# Mutating a nanobody against a YdeI/OmpD-associated protein

The target was a bacterial bacteriocin-protection protein of the YdeI/OmpD-associated family.

Target sequence: MSVKEIESFYPSNRQQWREWLQENHAKKQSIWLIHYKIKSSMPTISWSEAVDEALCFGWIDSKAKPIDEEKYMQFFSKRRAISTWSKVNKEKVQKLIDGGTMTKAGLESIEIAKQNGSWTILDEVEALIIPNDLEAV

Starting nanobody, numbered sequentially along its chain: QVQLVESGGGLVQAGGSLRLSCVVSGSTSSYDRIGWYRQAPGKQRELVAAIFDDGFIYYVDSVKGRFTISKDNAKKTVYLQMNSLKPEDTADYFCNLSGISPSGGNVWGQGTQVTVSS

Folding the sequences together gives this model.
Amino acid sequence: MSVKEIESFYPSNRQQWREWLQENHAKKQSIWLIHYKIKSSMPTISWSEAVDEALCFGWIDSKAKPIDEEKYMQFFSKRRAISTWSKVNKEKVQKLIDGGTMTKAGLESIEIAKQNGSWTILDEVEALIIPNDLEAV
Amino acid sequence: QVQLVESGGGLVQAGGSLRLSCVVSGSTSSYDRIGWYRQAPGKQRELVAAIFDDGFIYYVDSVKGRFTISKDNAKKTVYLQMNSLKPEDTADYFCNLSGISPSGGNVWGQGTQVTVSS
Repeated sequence: MSVKEIESFYPSNRQQWREWLQENHAKKQSIWLIHYKIKSSMPTISWSEAVDEALCFGWIDSKAKPIDEEKYMQFFSKRRAISTWSKVNKEKVQKLIDGGTMTKAGLESIEIAKQNGSWTILDEVEALIIPNDLEAV
Repeated sequence: QVQLVESGGGLVQAGGSLRLSCVVSGSTSSYDRIGWYRQAPGKQRELVAAIFDDGFIYYVDSVKGRFTISKDNAKKTVYLQMNSLKPEDTADYFCNLSGISPSGGNVWGQGTQVTVSS
């Protein structure tokens, strides 16, 4: 019989998640982050805090998976160099840069995206408006 | 105990140059970068340039090729050389020390005003 082990980490607060990222963001490729649901009495990091810290280190989330009635897991991984950047994520990282929490690794991920075109590839789609002569009524 | 003192601001015509200086006193061991922020009237503060302990440098896109950040460790001074100045560069400029940890806090200078006339 074999037991499948899933690498996971439970941070009780934002600082513990940031410390994990500081130590591991360069040498690991992914992690499942354990969250307790709001109804639990266990200390937990919020979804938004977890995403913000990951962006500071050039990481991003992609999916979530339930564990039980009190817990779920959020998958975080190193952002691929060719990953596209939404307007929402560009606005988030700009706030993190200006707030002083962005790391060198996060800044490098943005610079790579600017150099390879992934930073701007969605701009026209996200700015698209329907011209009046093409409007469907 | 850490203090930052900016100087070098002033009034300059568009296309002109200024050099800002930030003198650092006290221990900097808790921080991994020093940089320049600016705040224009009615705008939020933005990071303009930063230099990290390992020599990595960041510039906001609007100043790339015009501004240069440098560091003199012997004088404990960080410089911002601002060339080809534009009216949109008008702002209060602030020196800042910051670290990787959110609990580490930030140190700010009092700022120096740069006004670029058209």

All structures and binding effects described here were predicted by computer, not measured.

## Design 1

Y to W at position 58, I to M at position 100 and P to R at position 102 were together expected to strengthen the complex. In CDR2, W58 kept tyrosine's packing against target I97 and L107 and reached target E111 with a hydrogen bond. In CDR3, M100 kept a backbone hydrogen bond to target R18, while R102 gained a salt bridge to target E53 despite the nearby positive charges of target R14 and R18. The new polar contacts may have outweighed that repulsion. All three mutations were carried forward.

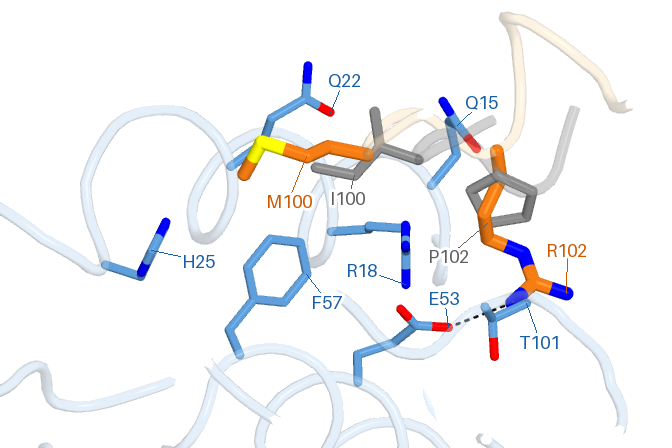
I to M at position 100 and P to R at position 102, with old side chains gray, new ones orange, and target residues including R18, Q22 and E53 blue. Here and below, any dashes link polar atoms that lie close in one sampled model; a bond that most other predictions lack is treated as absent in the text.

## Design 2

F to Y at position 52 and F to E at position 56 gave a far poorer predicted binder than the best design so far. Both CDR2 phenylalanines had rested against target K104 and L107. In a shifted pose, Y52 hydrogen-bonded to the backbone of target M102, E56 touched only target K104, and neither covered L107. Losing that nonpolar packing probably hurt, and the pair was dropped.

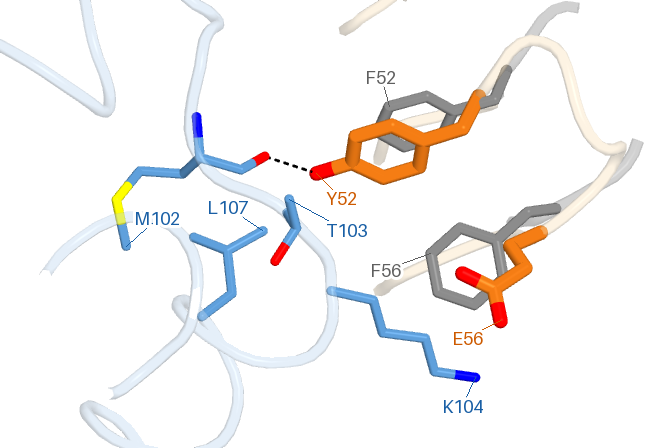
F to Y at position 52 and F to E at position 56 near target M102, K104 and L107, with the old binder overlaid on the new pose.

## Design 3

With R to Q at position 33 and F to Q at position 52, predicted affinity fell steeply. R33 in CDR1 had hydrogen-bonded to the backbone of target G100 and M102, and binder F52 had covered target K104 and L107. This discarded variant could not be placed reliably on the target, so the idea that polar glutamine was a poor substitute for the ring remained an inference.

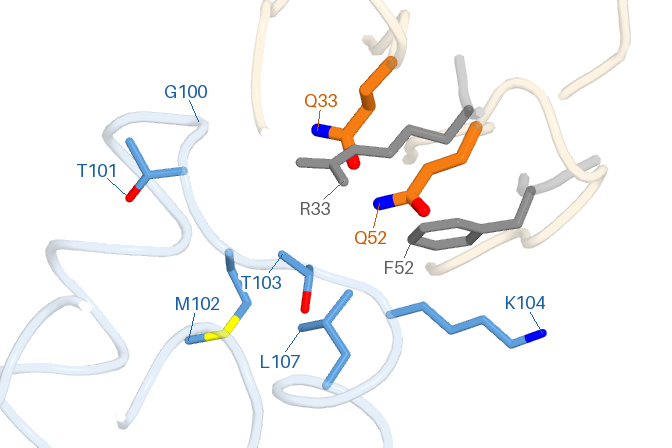
R to Q at position 33 and F to Q at position 52, with target G100, M102, K104 and L107.

## Design 4

G to N at position 99 and S to I at position 103 were expected to tighten the complex. In CDR3, S103 had only grazed target Q15, whereas I103 lay against target R14, Q15 and R18, whose carbon stems can accommodate a nonpolar side chain. The backbones of binder S101 and I103 also bonded to target Q15, although binder R33 and W58 lost their hydrogen bonds. Position 99 made no lasting contact either way, but an effect on loop shape could not be excluded. Both mutations were kept.

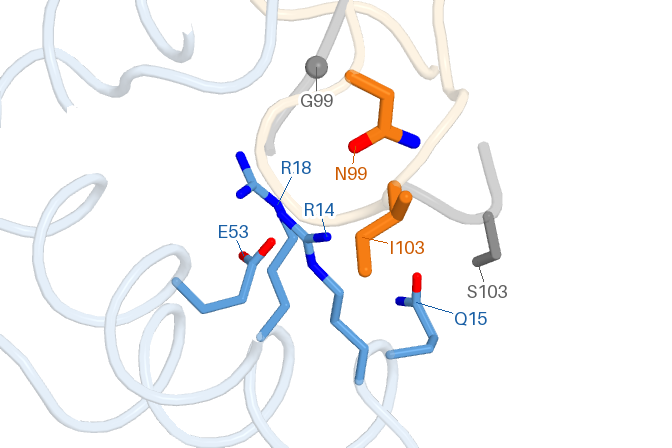
S to I at position 103 and G to N at position 99, with target R14, Q15 and R18 and the old binder overlaid on the new pose.

## Design 5

W to Y at position 58 and M to I at position 100 made a much poorer predicted binder than the best design so far. The restored starting residues kept the same partners: target I97 and L107 for position 58, and target R18 and T103 for position 100. Binder F56 lost touch with target E108, but the contacts hardly explained so large a drop. W58 and M100 stayed.

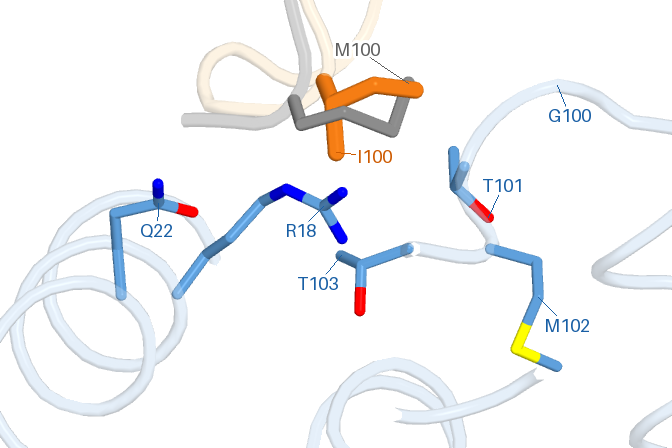
M to I at position 100, with target R18, Q22 and T103.

## Design 6

After S to F at position 101 and N to P at position 106, computed affinity dropped sharply. F101 leaned on target Q22 but lacked serine's backbone hydrogen bond to target Q15. Binder N106 had skimmed target G99 and G100, while P106 made no persistent contact. The lost bond or a proline-constrained CDR3 may have been responsible, and neither mutation was kept.

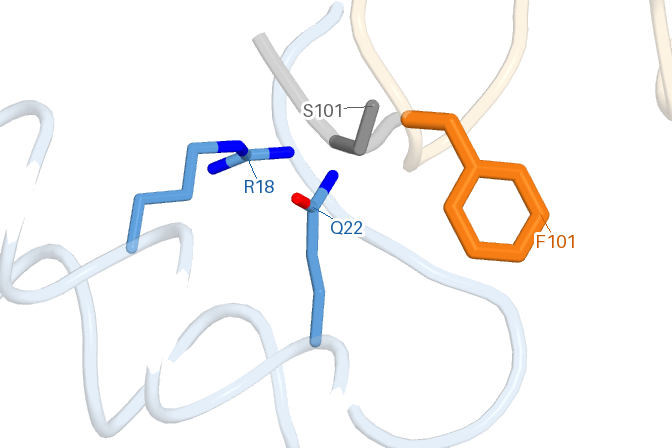
S to F at position 101, with target R18 and Q22.

## Design 7

R to I at position 33 and R to F at position 102 were expected to weaken the complex greatly. By now both arginines made only glancing contacts, R33 with target G100 and M102, and R102 with target Q15 and R18. I33 still brushed target M102, and F102 settled against target Q15. These small changes did not explain the result, though removing positive charge may have mattered at longer range. Both arginines stayed.

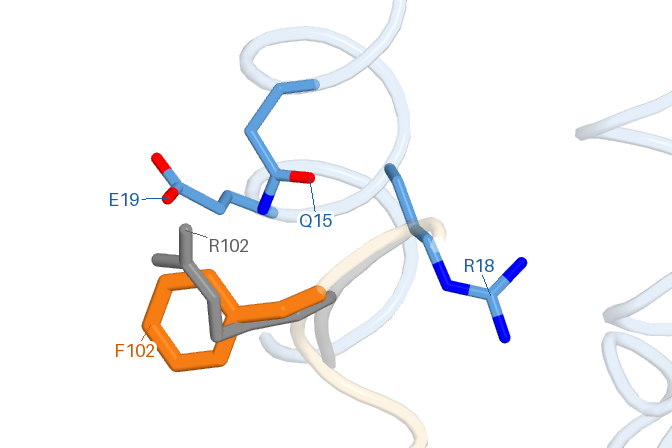
R to F at position 102, with target Q15, R18 and E19.

## Design 8

F to I at position 52, R to K at position 102 and I to V at position 103 yielded a poorer predicted binder than the best design so far. I52 held target K104 but lost T103 and L107, and V103 no longer packed against target Q15. K102 remained as peripheral as arginine had been. The smaller side chains probably filled the interface less well, and the set was dropped.

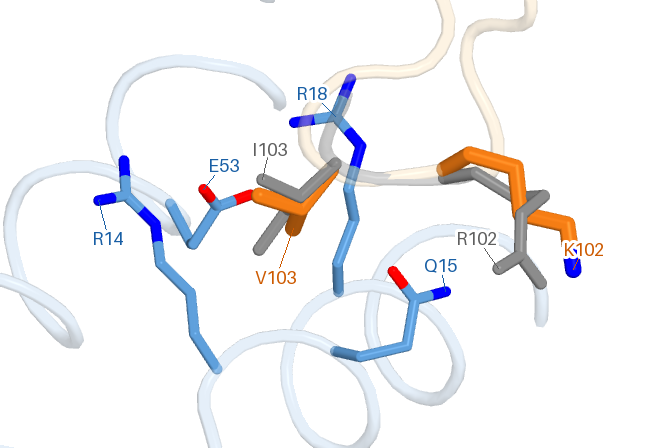
I to V at position 103 and R to K at position 102, with target R14, Q15 and R18.

## Design 9

Through F to S at position 56, I to K at position 103 and N to S at position 106, predicted affinity held roughly steady. S56 gave up the ring's packing against target K104, L107 and E108, K103 made no stable contact, and S106 only brushed the target. Binder D54 also lost its salt bridge to target K104. However, the pose moved, bringing binder R33 against target G100 and binder Y37 against target I97. This may have compensated, though the contacts did not fully explain the tie. The mutations were not adopted.

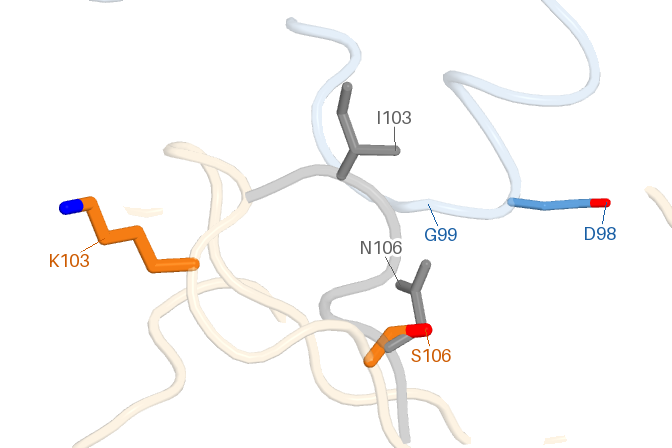
I to K at position 103 and N to S at position 106, with target D98 and G99 and the old binder overlaid on the new pose.

## Design 10

R to Y at position 33 and I to L at position 103 were expected to loosen the complex considerably. Y33, like arginine, scarcely met target G100 and M102. L103 kept target R14 and R18 but lost both packing and the backbone hydrogen bond at target Q15. Leucine branches farther from the backbone than isoleucine and may have fitted less well, although its effect was not isolated. Neither mutation was retained.

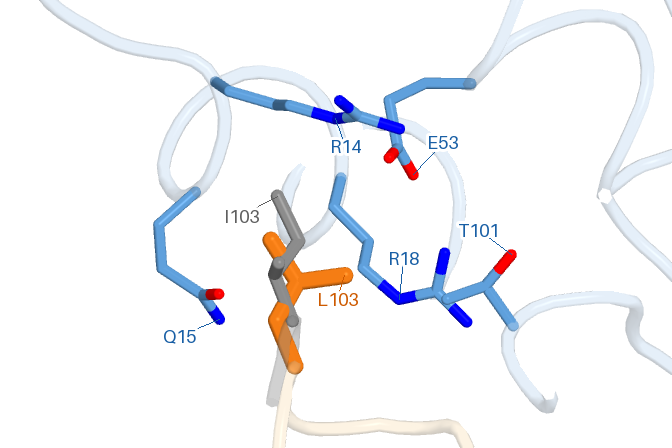
I to L at position 103, with target R14, Q15 and R18.

## Design 11

R to K at position 33 and F to L at position 56 produced a weaker predicted binder than the best design so far. K33 preserved the charge and a faint contact with target G100. L56 reached target K104 but not L107 or E108, suggesting that leucine could not span this helix as the ring had. The pair was set aside.

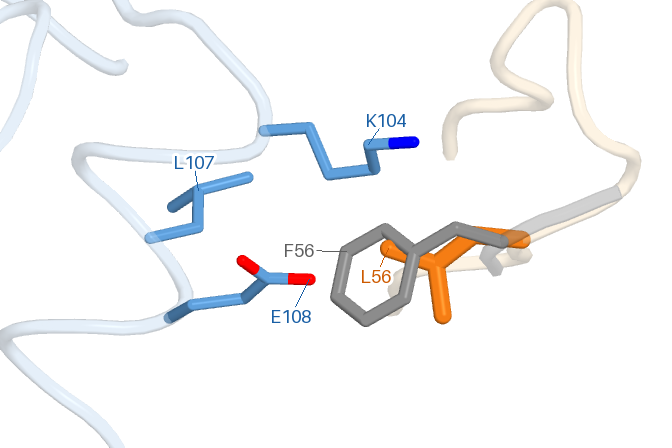
F to L at position 56, with target K104, L107 and E108.

## Design 12

With S to V at position 101 and G to D at position 105, modelled affinity rose. V101 kept the backbone hydrogen bond to target Q15 and added packing against target Q22, whereas F101 in design 6 had traded one for the other. D105, like glycine, had no lasting target contact, so any contribution from it was probably indirect. Both CDR3 mutations were carried forward.

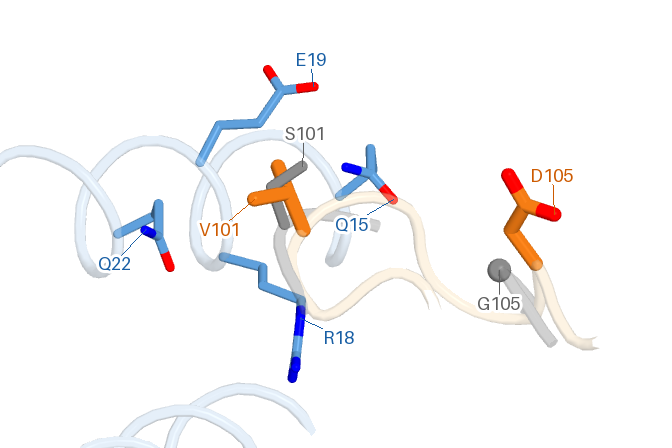
S to V at position 101 and G to D at position 105, with target Q15, R18 and Q22.

## Design 13

D to Y at position 54 and W to I at position 58 were expected to weaken the complex severely. In CDR2, D54 had formed a salt bridge with target K104, and W58 had covered target I97 and L107. No dependable pose emerged, but neutral tyrosine could not replace the charge, and isoleucine offered less surface than tryptophan. Either may have contributed, and both were dropped.

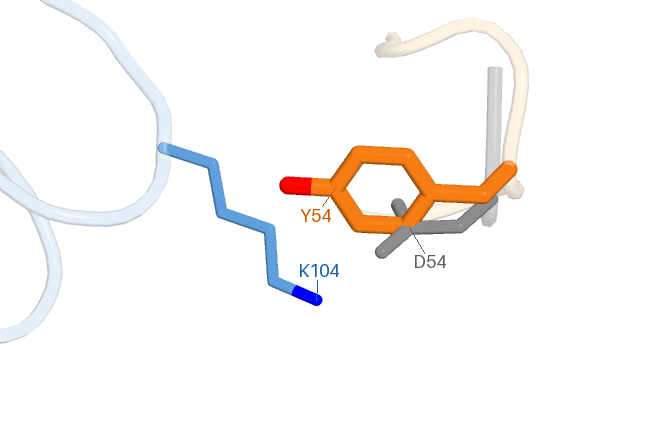
D to Y at position 54 beside target K104, with the variant overlaid on the earlier design's pose.

## Design 14

R to Q at position 33 and I to V at position 103 left a far poorer predicted binder than the best design so far. Q33 lost arginine's light contacts. V103 touched target R18 and T101 but gave up R14 and Q15, including the backbone hydrogen bond. Binder W58 regained its bond to target E111, apparently too little to compensate. Neither mutation was kept.

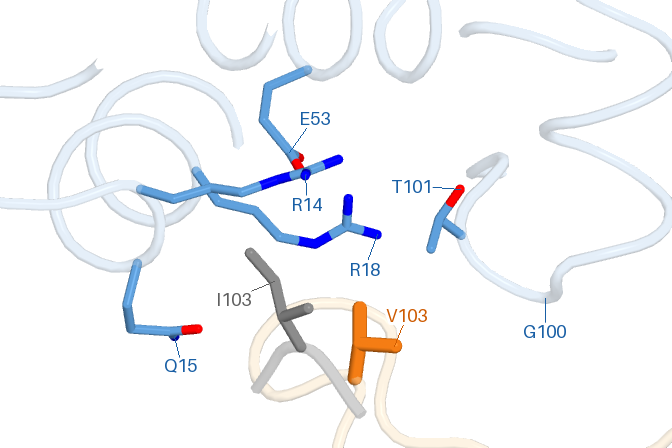
I to V at position 103, with target R14, Q15, R18 and T101.

## Design 15

Following F to P at position 52 and V to P at position 101, predicted affinity plunged, and the binder's placement was too uncertain to read contacts from. The first mutation removed the ring that had covered target T103, K104 and L107. The second constrained the backbone where V101 had bonded to target Q15. Either proline may have distorted its loop, and both were discarded.

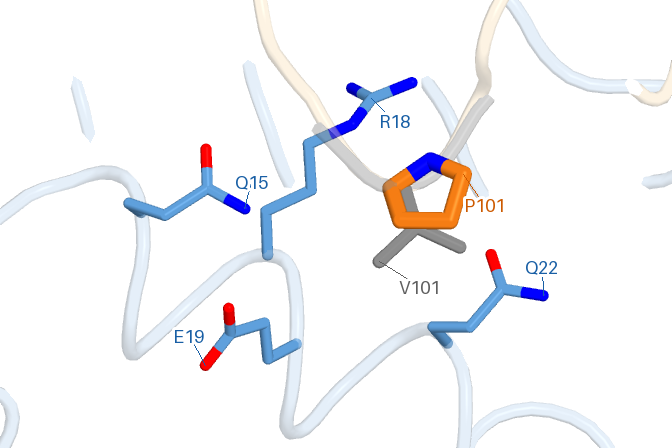
V to P at position 101, with target Q15, R18 and Q22.

## The final design

Design 12 was the best overall and was predicted, with a confidently modelled interface, to bind far better than the starting nanobody. It carried W58, N99, M100, V101, R102, I103 and D105.

Final sequence: QVQLVESGGGLVQAGGSLRLSCVVSGSTSSYDRIGWYRQAPGKQRELVAAIFDDGFIWYVDSVKGRFTISKDNAKKTVYLQMNSLKPEDTADYFCNLSNMVRIGDNVWGQGTQVTVSS

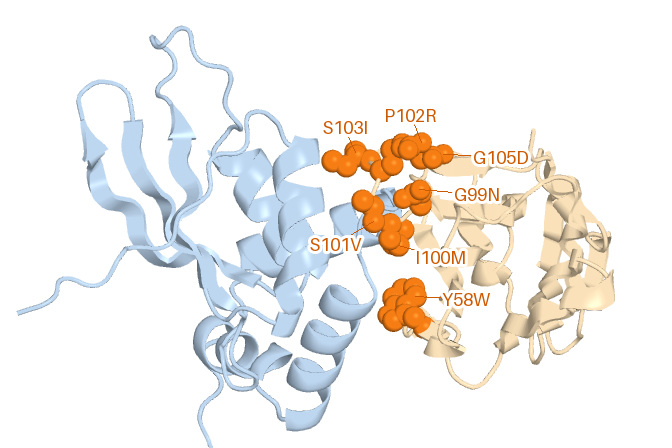
The whole final complex, with the target pale blue, the binder pale orange and side chains that differ from the start as orange spheres.

## What this target wants from a binder

In CDR2, the predictions favored aromatic F52, F56 and W58 over the patch formed by target I97, L107 and the stem of K104. Around it, binder D54, D61 and K64 paired with the opposite charges of target K104, K114 and E111, respectively. Binder framework residues Y37 and L47 met target D98 and I97.

In CDR3, they favored moderately sized nonpolar residues. M100, V101 and I103 made backbone hydrogen bonds to target R18 or Q15, with V101 packed against target Q22 and I103 against target R14, Q15 and R18. Every design that replaced binder R33 or R102 also fared worse, despite their sparse final contacts.

The predictions argued against replacing binder F52, adding prolines to these loops, or swapping I103 for valine or leucine. Because mutations always came in groups, these preferences remained inferences, and design 9 suggested that a shifted pose could tolerate the loss of even F56 and I103.